Scientist: The target is a CUB domain-containing protein from Caenorhabditis japonica: MPVISQSGSNGTMVSPNYPSEYDSYDEQVYQISVALGMQVNMTIDDFTTEVDADYLNIYNSTLQSNSTLVATLSGAFVAPFNYISPSNHMSLKFVSDGSLQYKGWHMYWSIC

The starting nanobody, numbered sequentially, is: QVQLVESGGGLVQPGGSLRLSCAASGFTLSDYLINWYRQVPGQGLEWVTSIARDGFNVYADSVKGRFTVSRDNPKSTVSLQMNSLKPEDTGVYYCMAINDEIDNERHWGQGTQVTVSS

In silico complex, binder last:
């Protein structure tokens, strides 16, 4: 799947098909890059996936690696989840398997 | 051979405290991000907190300010200090280790019961 990239001062990102159910075997990467010297303040305000099987990884860089991984979210939780990047970059990776699908997630971000 | 074992659960009154421990064996804990999840009776699994390899941590809003996660890599343990406990915190608490470079390999503990009741 192509990488979804955003920049500027604010935006929104959603799981594939949101608010409809995401697909089986999705693997979608999202990147946010803002002006040098700024940070990204992101908030997930809706989150429902199949626990463990379907997850959203949050990274403190545009590279998805073990050393940049900050959190792994799965299942359902009472919103919101908030994260402020330490730099002007961050990324997310959403992965689903071949079983139950849910509506997924919605997030918004702004520079800070 | 790879194991995560939670301990420290129990019965506590509202406003009380518990300290959960997650002990790793058979792998290098310092290579993993550690999550705490909880299963509330009759509901699905809820993310509680994550602690990254370098100690950076984030919390669910429902526990922020009350729970503190920490890691001791030399001892291969992660701790969850839970203060000001509420009945809503009742559930089975699981730790889970993930290394993003090891093809979705995730290690779950067996869980430890936390009950907050008067």
């Amino acid at each position: 799947m192509p990488v979804i990239s955003q920049s500027g001062s604010n935006g929104t990102m959603v799981s594939p098909n949101y608010p409809s159910e995401y697909d089986s075997y999705d693997e979608q990467v999202y990147q946010i890059s803002v002006a040098l010297g700024m940070q990204v303040n992101m908030t997930i305000d809706d989150f429902t996936t199949e626990v463990d099987a379907d997850y959203l990884n949050i990274y403190n860089s545009t590279l998805q690696s073990n050393s940049t991984l900050v959190a792994t979210l799965s299942g359902a939780f009472v919103a919101p989840f908030n994260y402020i990047s330490p730099s002007n970059h961050m990324s997310l990776k959403f992965v689903s398997d071949g079983s139950l699908q849910y509506k997924g997630w919605h997030m918004y971000w702004s520079i800070c | 051979q790879v194991q995560l074992v939670e301990s420290g659960g129990g019965l506590v009154q509202p406003g009380g405290s518990l300290r959960l421990s997650c002990a790793a064996s058979g792998f290098t804990l310092s290579d993993y991000l550690i999550n705490w999840y909880r299963q509330v009776p009759g509901q699905g699994l809820e993310w509680v907190t994550s602690i990254a390899r370098d100690g950076f941590n984030v919390y669910a809003d429902s526990v922020k300010g009350r729970f503190t996660v920490s890691r001791d890599n030399p001892k291969s343990t992660v701790s969850l200090q839970m203060n000001s406990l509420k009945p809503e915190d009742t559930g089975v608490y699981y730790c889970m280790a993930i290394n993003d470079e090891i093809d979705n390999e995730r290690h779950w503990g067996q869980g430890t019961q936390v009950t907050v009741s008067s």

Colleague: Every structure and effect here is computed, with no experimental confirmation.

Scientist: Do R53→Q and F56→Y in CDR2, with R106→N in CDR3, raise, lower or preserve binding?

Colleague: They lower predicted binding. Originally R53 rests against target N66, F56 against target V70 and Y83, and R106 forms a salt bridge with target D52. Neutral asparagine cannot keep that bridge, but the mutant has no reliable placement, so the cause is uncertain.

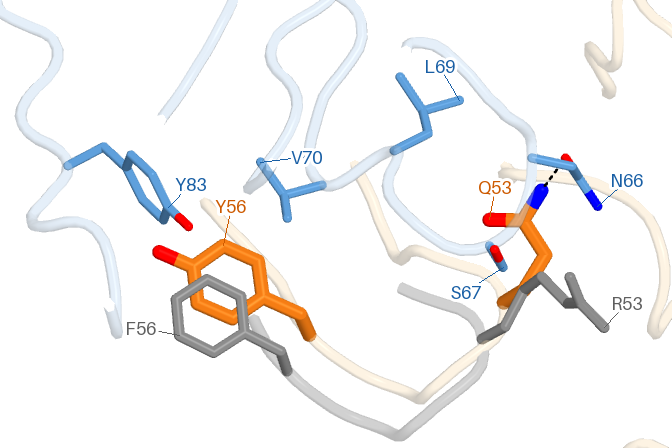
F56→Y and R53→Q near target N66, V70 and Y83, with old side chains gray, new ones orange and target residues blue. Only one of the repeated predictions is pictured each time, with dashes for its possible hydrogen bonds; a bond that most other predictions lack is treated as absent in the text.

Scientist: Is binding impaired by D31→N in CDR1, with S50→K and R53→Q in CDR2?

Colleague: Yes, in the prediction. Little S50 sits against target A71, where a long, charged lysine may not fit, though the modelled complex is too uncertain to tell.

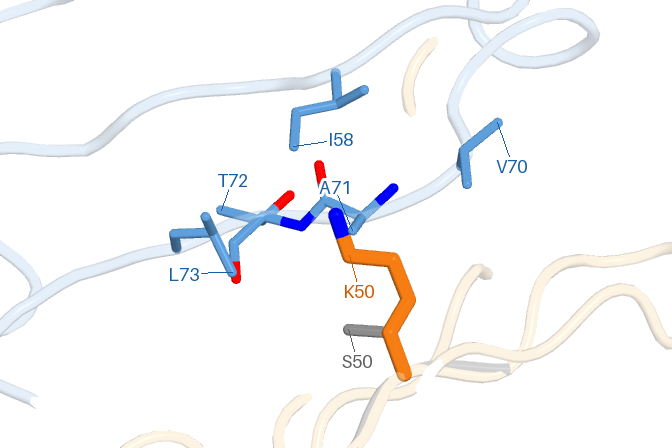
S50→K, laid onto the earlier pose, near target V70, A71 and T72.

Scientist: What do A52→Y, R53→K, F56→L and V58→L, all in CDR2, do to affinity?

Colleague: They reduce predicted affinity, leaving no dependable pose. A52 only grazes target L69 and V70, and V58 meets target F81. Enlarging both could crowd the interface.

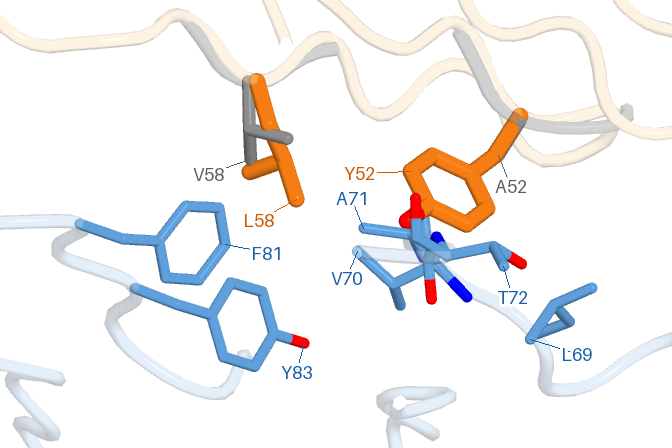
A52→Y and V58→L, laid onto the earlier pose, near target L69, V70 and F81.

Scientist: Would T28→I in CDR1, R53→V in CDR2, and E101→D and D103→G in CDR3 bind better or worse?

Colleague: Far better, as modelled, so this becomes the working design. The shorter D101 stays against target N66 and adds a hydrogen bond to its backbone, while V53 only brushes it. Positions 28 and 103 make no lasting contact. Binder N35 and M96 now engage target T72, although V58 leaves target F81. No single mutation can take the credit.

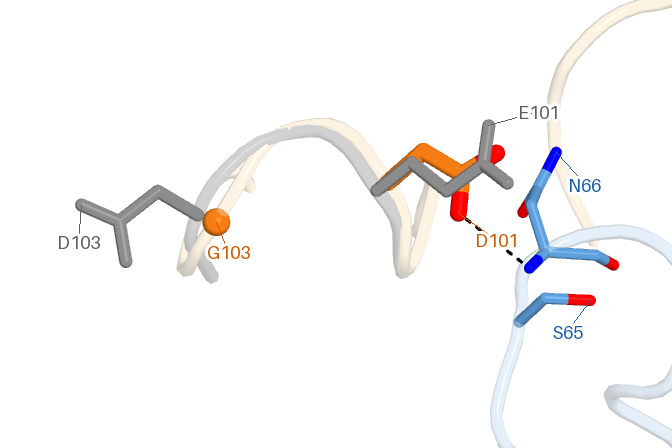
E101→D and D103→G with target S65 and N66.

Scientist: Would S50→L, plus I98→L, D100→Y and N104→L in CDR3, strengthen the grip?

Colleague: No, the predicted grip is much weaker, with no trustworthy pose. D100 hydrogen-bonds to target N57, Y59 and N66 and pairs with target K93. Tyrosine lacks the charge and compact shape for that network, making it a plausible culprit.

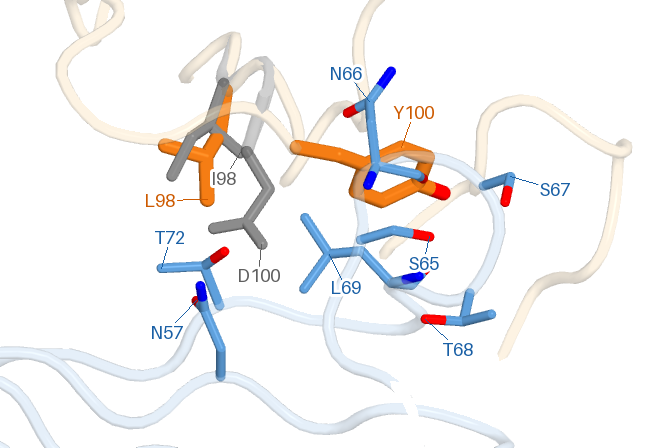
D100→Y and I98→L, laid onto the earlier pose, near target N57, N66 and T72.

Scientist: Are D31→E, N104→G and R106→K favourable?

Colleague: They are predicted to be unfavourable. E31 keeps the backbone hydrogen bond to target N66, and K106 the salt bridge to target D52. However, both 104 and 106 let go of target Y55, which may account for the decline.

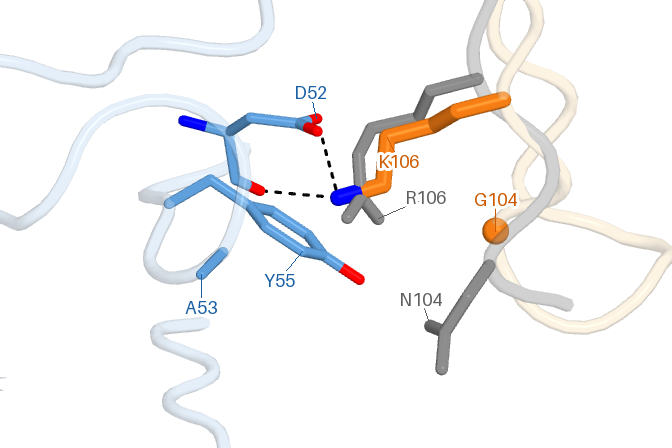
R106→K and N104→G with target D52 and Y55.

Scientist: Which way do S50→N, D100→P, D101→I and R106→K move binding?

Colleague: Sharply down, in the prediction, and the pose is unresolved. Both aspartates hold target N66 in the working design. Their replacements have nonpolar side chains, and proline also restricts the loop's shape.

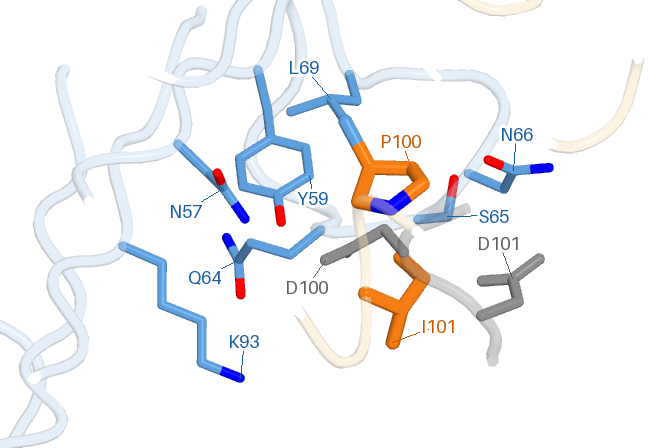
D100→P and D101→I near target N57, Y59, N66 and K93.

Scientist: Does binding suffer with V58→S, N104→G and R106→K?

Colleague: Yes, modelled binding suffers greatly. V58 now leans on target V70, which the smaller, polar serine scarcely reaches. The other two mutations cost less when paired with D31→E, so I suspect this lost hydrophobic contact.

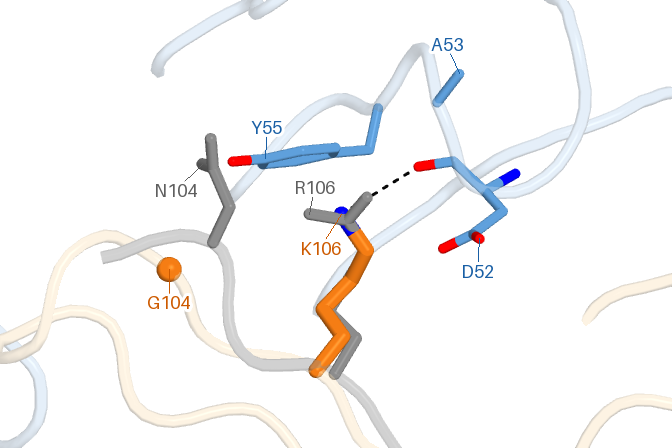
R106→K and N104→G with target D52, A53 and Y55.

Scientist: How does affinity respond to F56→P and N57→T in CDR2, with R106→K?

Colleague: Predicted affinity rises, making this the working design. K106 keeps the salt bridge to target D52 and lies against target Y55. P56 gives up target V70 and Y83, though binder V58 now covers both, and T57 makes no regular contact. The contacts don't clearly explain the gain.

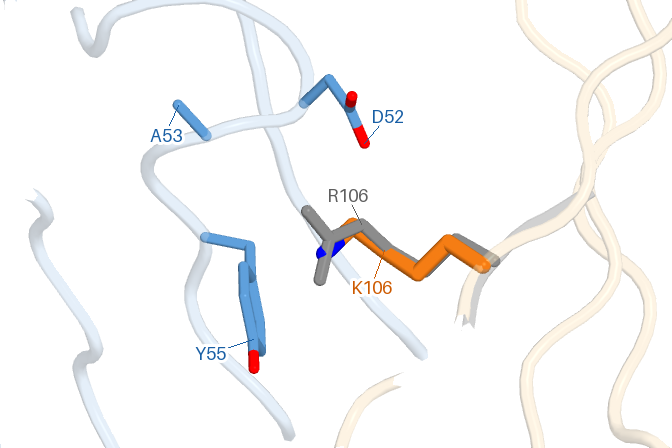
R106→K with target D52, A53 and Y55.

Scientist: Is a mutant with D31→E and I34→V in CDR1, plus P56→G and T57→P, better or worse?

Colleague: About the same by prediction, so the working design stays. Position 31 bonds to target N66 through its backbone, which glutamate preserves. The other three have no sustained target contact before or after.

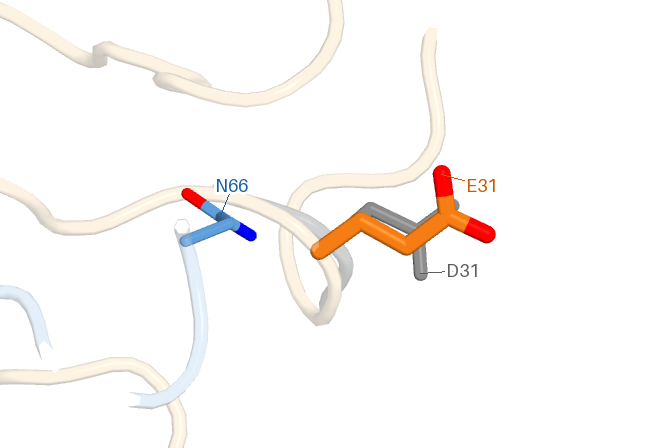
D31→E with target N66.

Scientist: Do D31→Y and N35→T in CDR1, with S50→Y and D101→A, tighten the hold?

Colleague: No, the computed hold is far weaker, with no credible placement. N35 and D101 hydrogen-bond to the backbone of target T72 and N66, respectively. Threonine may fall short, alanine has no polar side chain, and tyrosine puts bulk beside target A71.

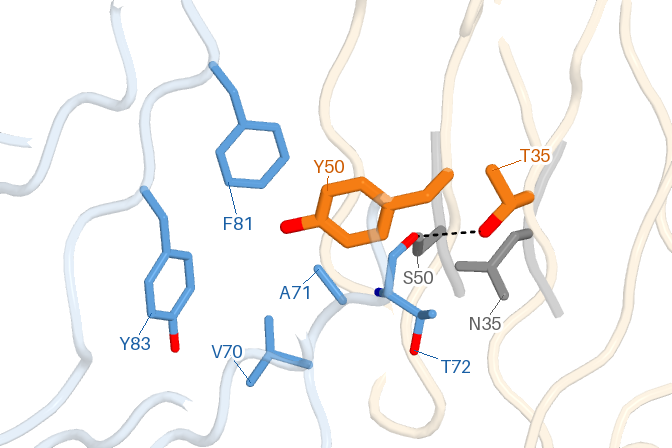
S50→Y and N35→T near target A71 and T72.

Scientist: Is combining D31→E, I34→V and N104→G helpful?

Colleague: It is predicted to be neutral, and isn't kept. Glycine loses the hydrogen bond to target Y55, so that bond appears dispensable here. Binder W108 gains contact with target V51, perhaps compensating.

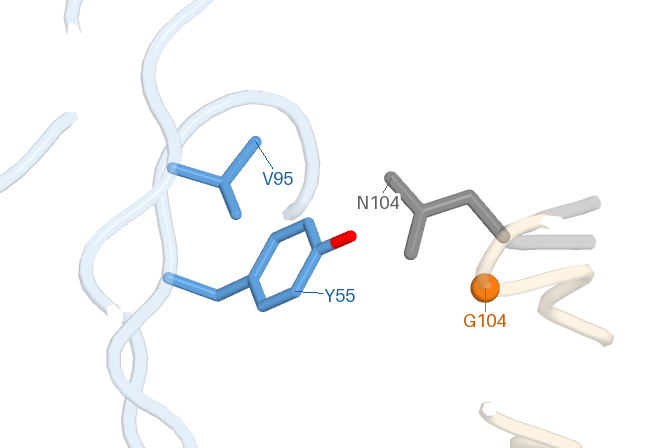
N104→G with target Y55 and V95.

Scientist: Is binding preserved with D54→Y and V58→A in CDR2, plus N99→Q and D100→M in CDR3?

Colleague: No, predicted binding drops steeply and the pose becomes doubtful. Methionine cannot pair with target K93, alanine offers less surface to target V70 and Y83, and glutamine may disturb N99's hydrogen bond to target N66.

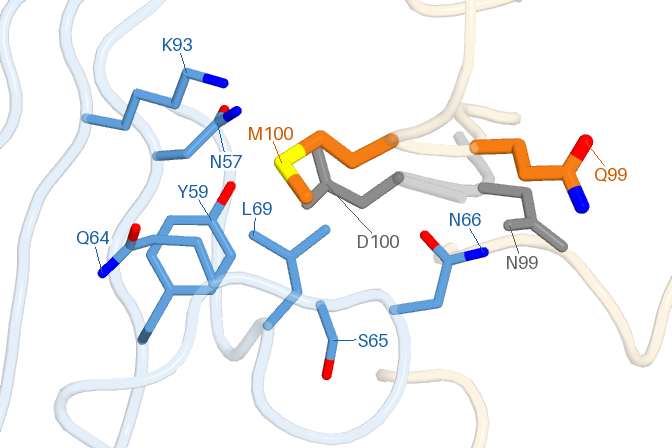
D100→M and N99→Q near target N57, Y59, N66 and K93.

Scientist: Do L33→Y in CDR1, V53→L and V58→W impair binding?

Colleague: Yes, severely, according to the prediction. L33 nestles against target L69, V70 and A71, and V58 shares V70. Large rings may overfill that patch, though there is no reliable pose to confirm it.

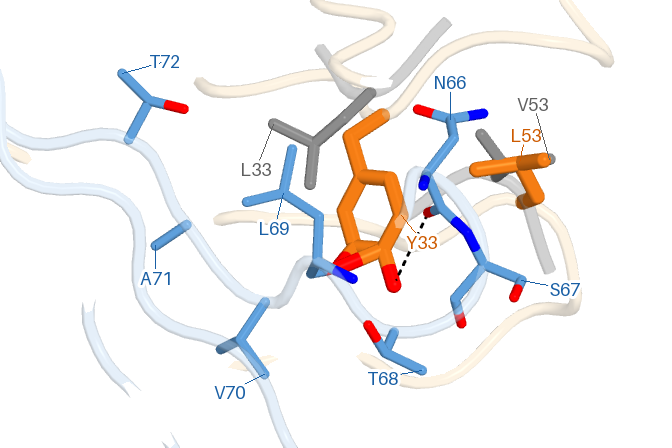
L33→Y and V53→L near target N66, L69, V70 and A71.

Scientist: What happens to affinity with L33→F, I98→A, N99→D and D101→T?

Colleague: Predicted affinity falls a long way, with no settled pose. Position 33 again gets a ring, alanine trims the side chain touching target T72, and two partners of target N66 change. Any could contribute.

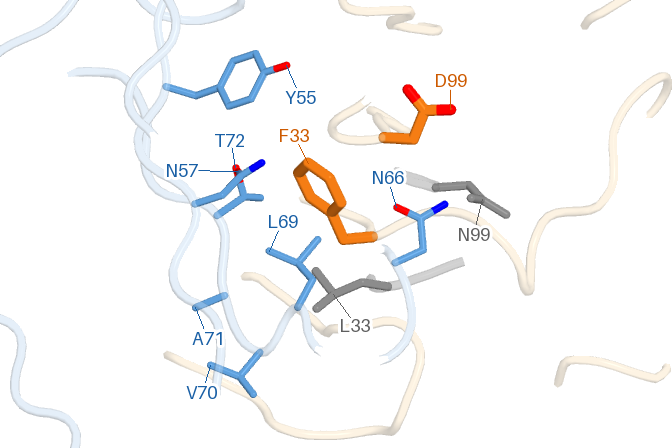
L33→F and N99→D near target N66, L69, V70 and A71.

Scientist: How does a mutant with D31→E, D54→G, N104→S and K106→R compare?

Colleague: Far worse, as computed. R106 still pairs with target D52, while S104 hardly reaches target Y55. Binder L33 loses target A71, and N35 and M96 lose target T72. The binder may have shifted, but the mutated residues' own contacts don't explain so large a drop.

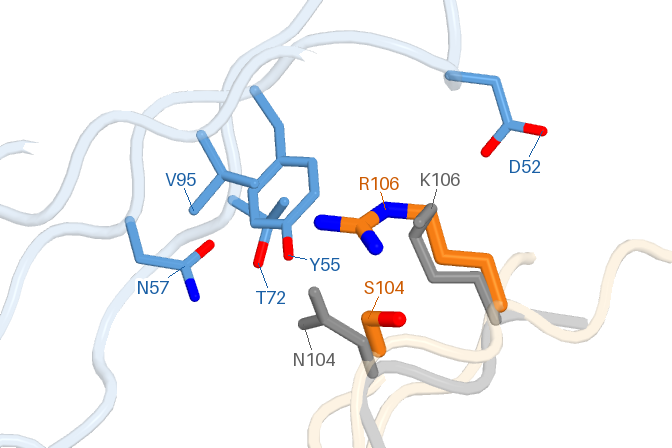
K106→R and N104→S with target D52 and Y55.

Scientist: Is the grip stronger with D31→L, I98→H, N104→L and K106→Y?

Colleague: No, it is predicted to weaken. Y106 touches target Y55 and T72 but forfeits the salt bridge, H98 only skims target T72, and L104 leaves target Y55. Binder N99 and D100 also each lose a hydrogen bond. New contacts from binder M96 and W108 to target Y55 apparently don't compensate.

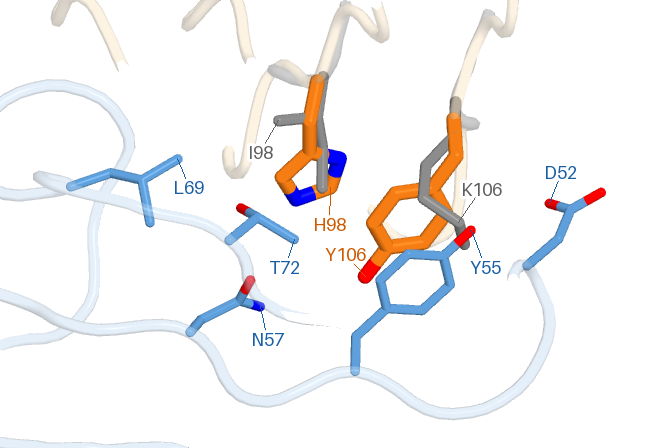
K106→Y and I98→H with target D52, Y55 and T72.

Scientist: Are D31→E, V58→S and N104→G beneficial together?

Colleague: They are predicted to be very harmful. Serine nearly loses touch with target V70 and Y83. The other two mutations were neutral alongside I34→V, which again points to V58's hydrophobic contact.

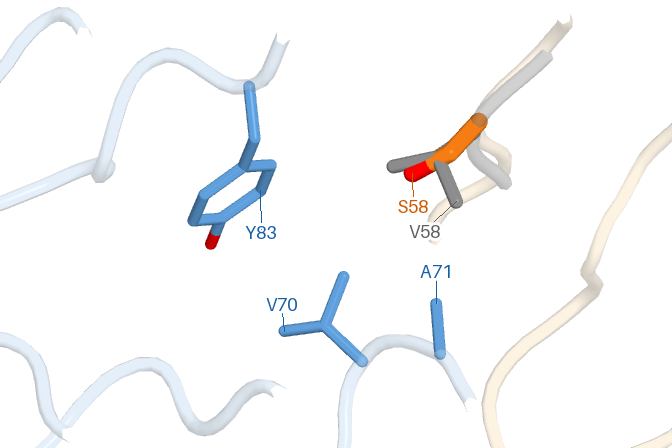
V58→S with target V70, A71 and Y83.

Scientist: Does binding rise or fall with L33→I, D54→G, N99→F and N104→D?

Colleague: It falls heavily in the prediction, without a convincing pose. Phenylalanine cannot replace N99's side-chain hydrogen bonding at target N66, and isoleucine branches differently against target L69 to A71. Their effects can't be separated.

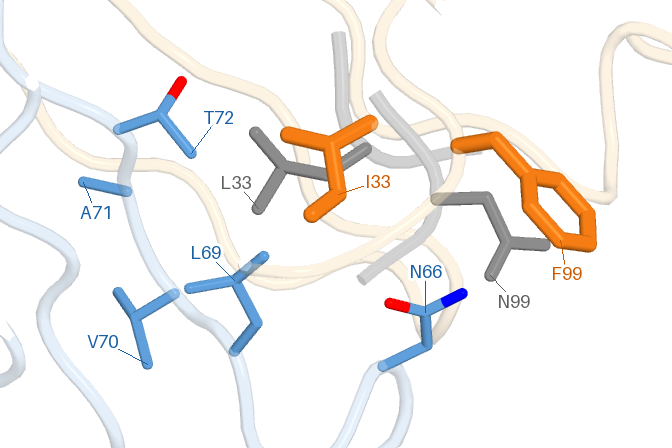
L33→I and N99→F near target N66, L69, V70 and A71.

Scientist: Which design is best overall?

Colleague: The one carrying T28→I, R53→V, F56→P, N57→T, E101→D, D103→G and R106→K. It has a confidently modelled interface and is predicted to bind far better than the start: QVQLVESGGGLVQPGGSLRLSCAASGFILSDYLINWYRQVPGQGLEWVTSIAVDGPTVYADSVKGRFTVSRDNPKSTVSLQMNSLKPEDTGVYYCMAINDDIGNEKHWGQGTQVTVSS

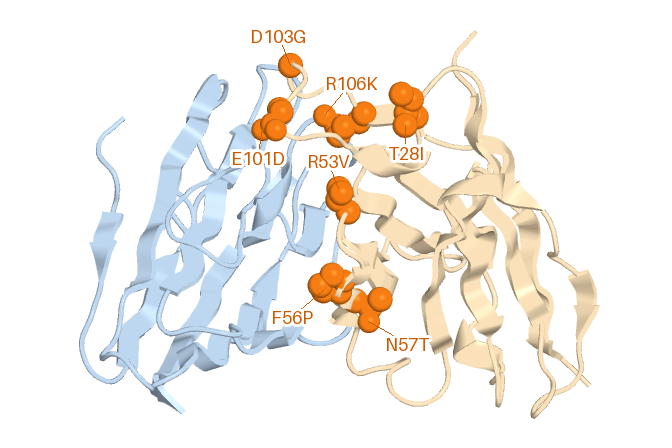
The final complex, target pale blue and binder pale orange, with side chains that differ from the start as orange spheres.

Scientist: What does this target want from a binder?

Colleague: The predictions favour compact polar residues in CDR3: N99, D100 and D101 around target N66, with D100 also reaching target N57, Y59 and K93. They favour a positive charge at binder 106, facing target D52, and medium-sized hydrophobic residues at binder 33 and 58, against target L69 to A71 and Y83.

Binder N35, Y37, M96 and I98 hold target T72, while framework L45, W47 and W108 meet target V51, F81 and D52, respectively. Those framework residues were never varied. Binder 31, which bonds through its backbone, tolerates glutamate, and 56 needs no ring.

Since mutations always came in groups, the cautions are inferences: avoid serine at 58, rings at 33, larger residues at 50, and nonpolar replacements at 99 to 101.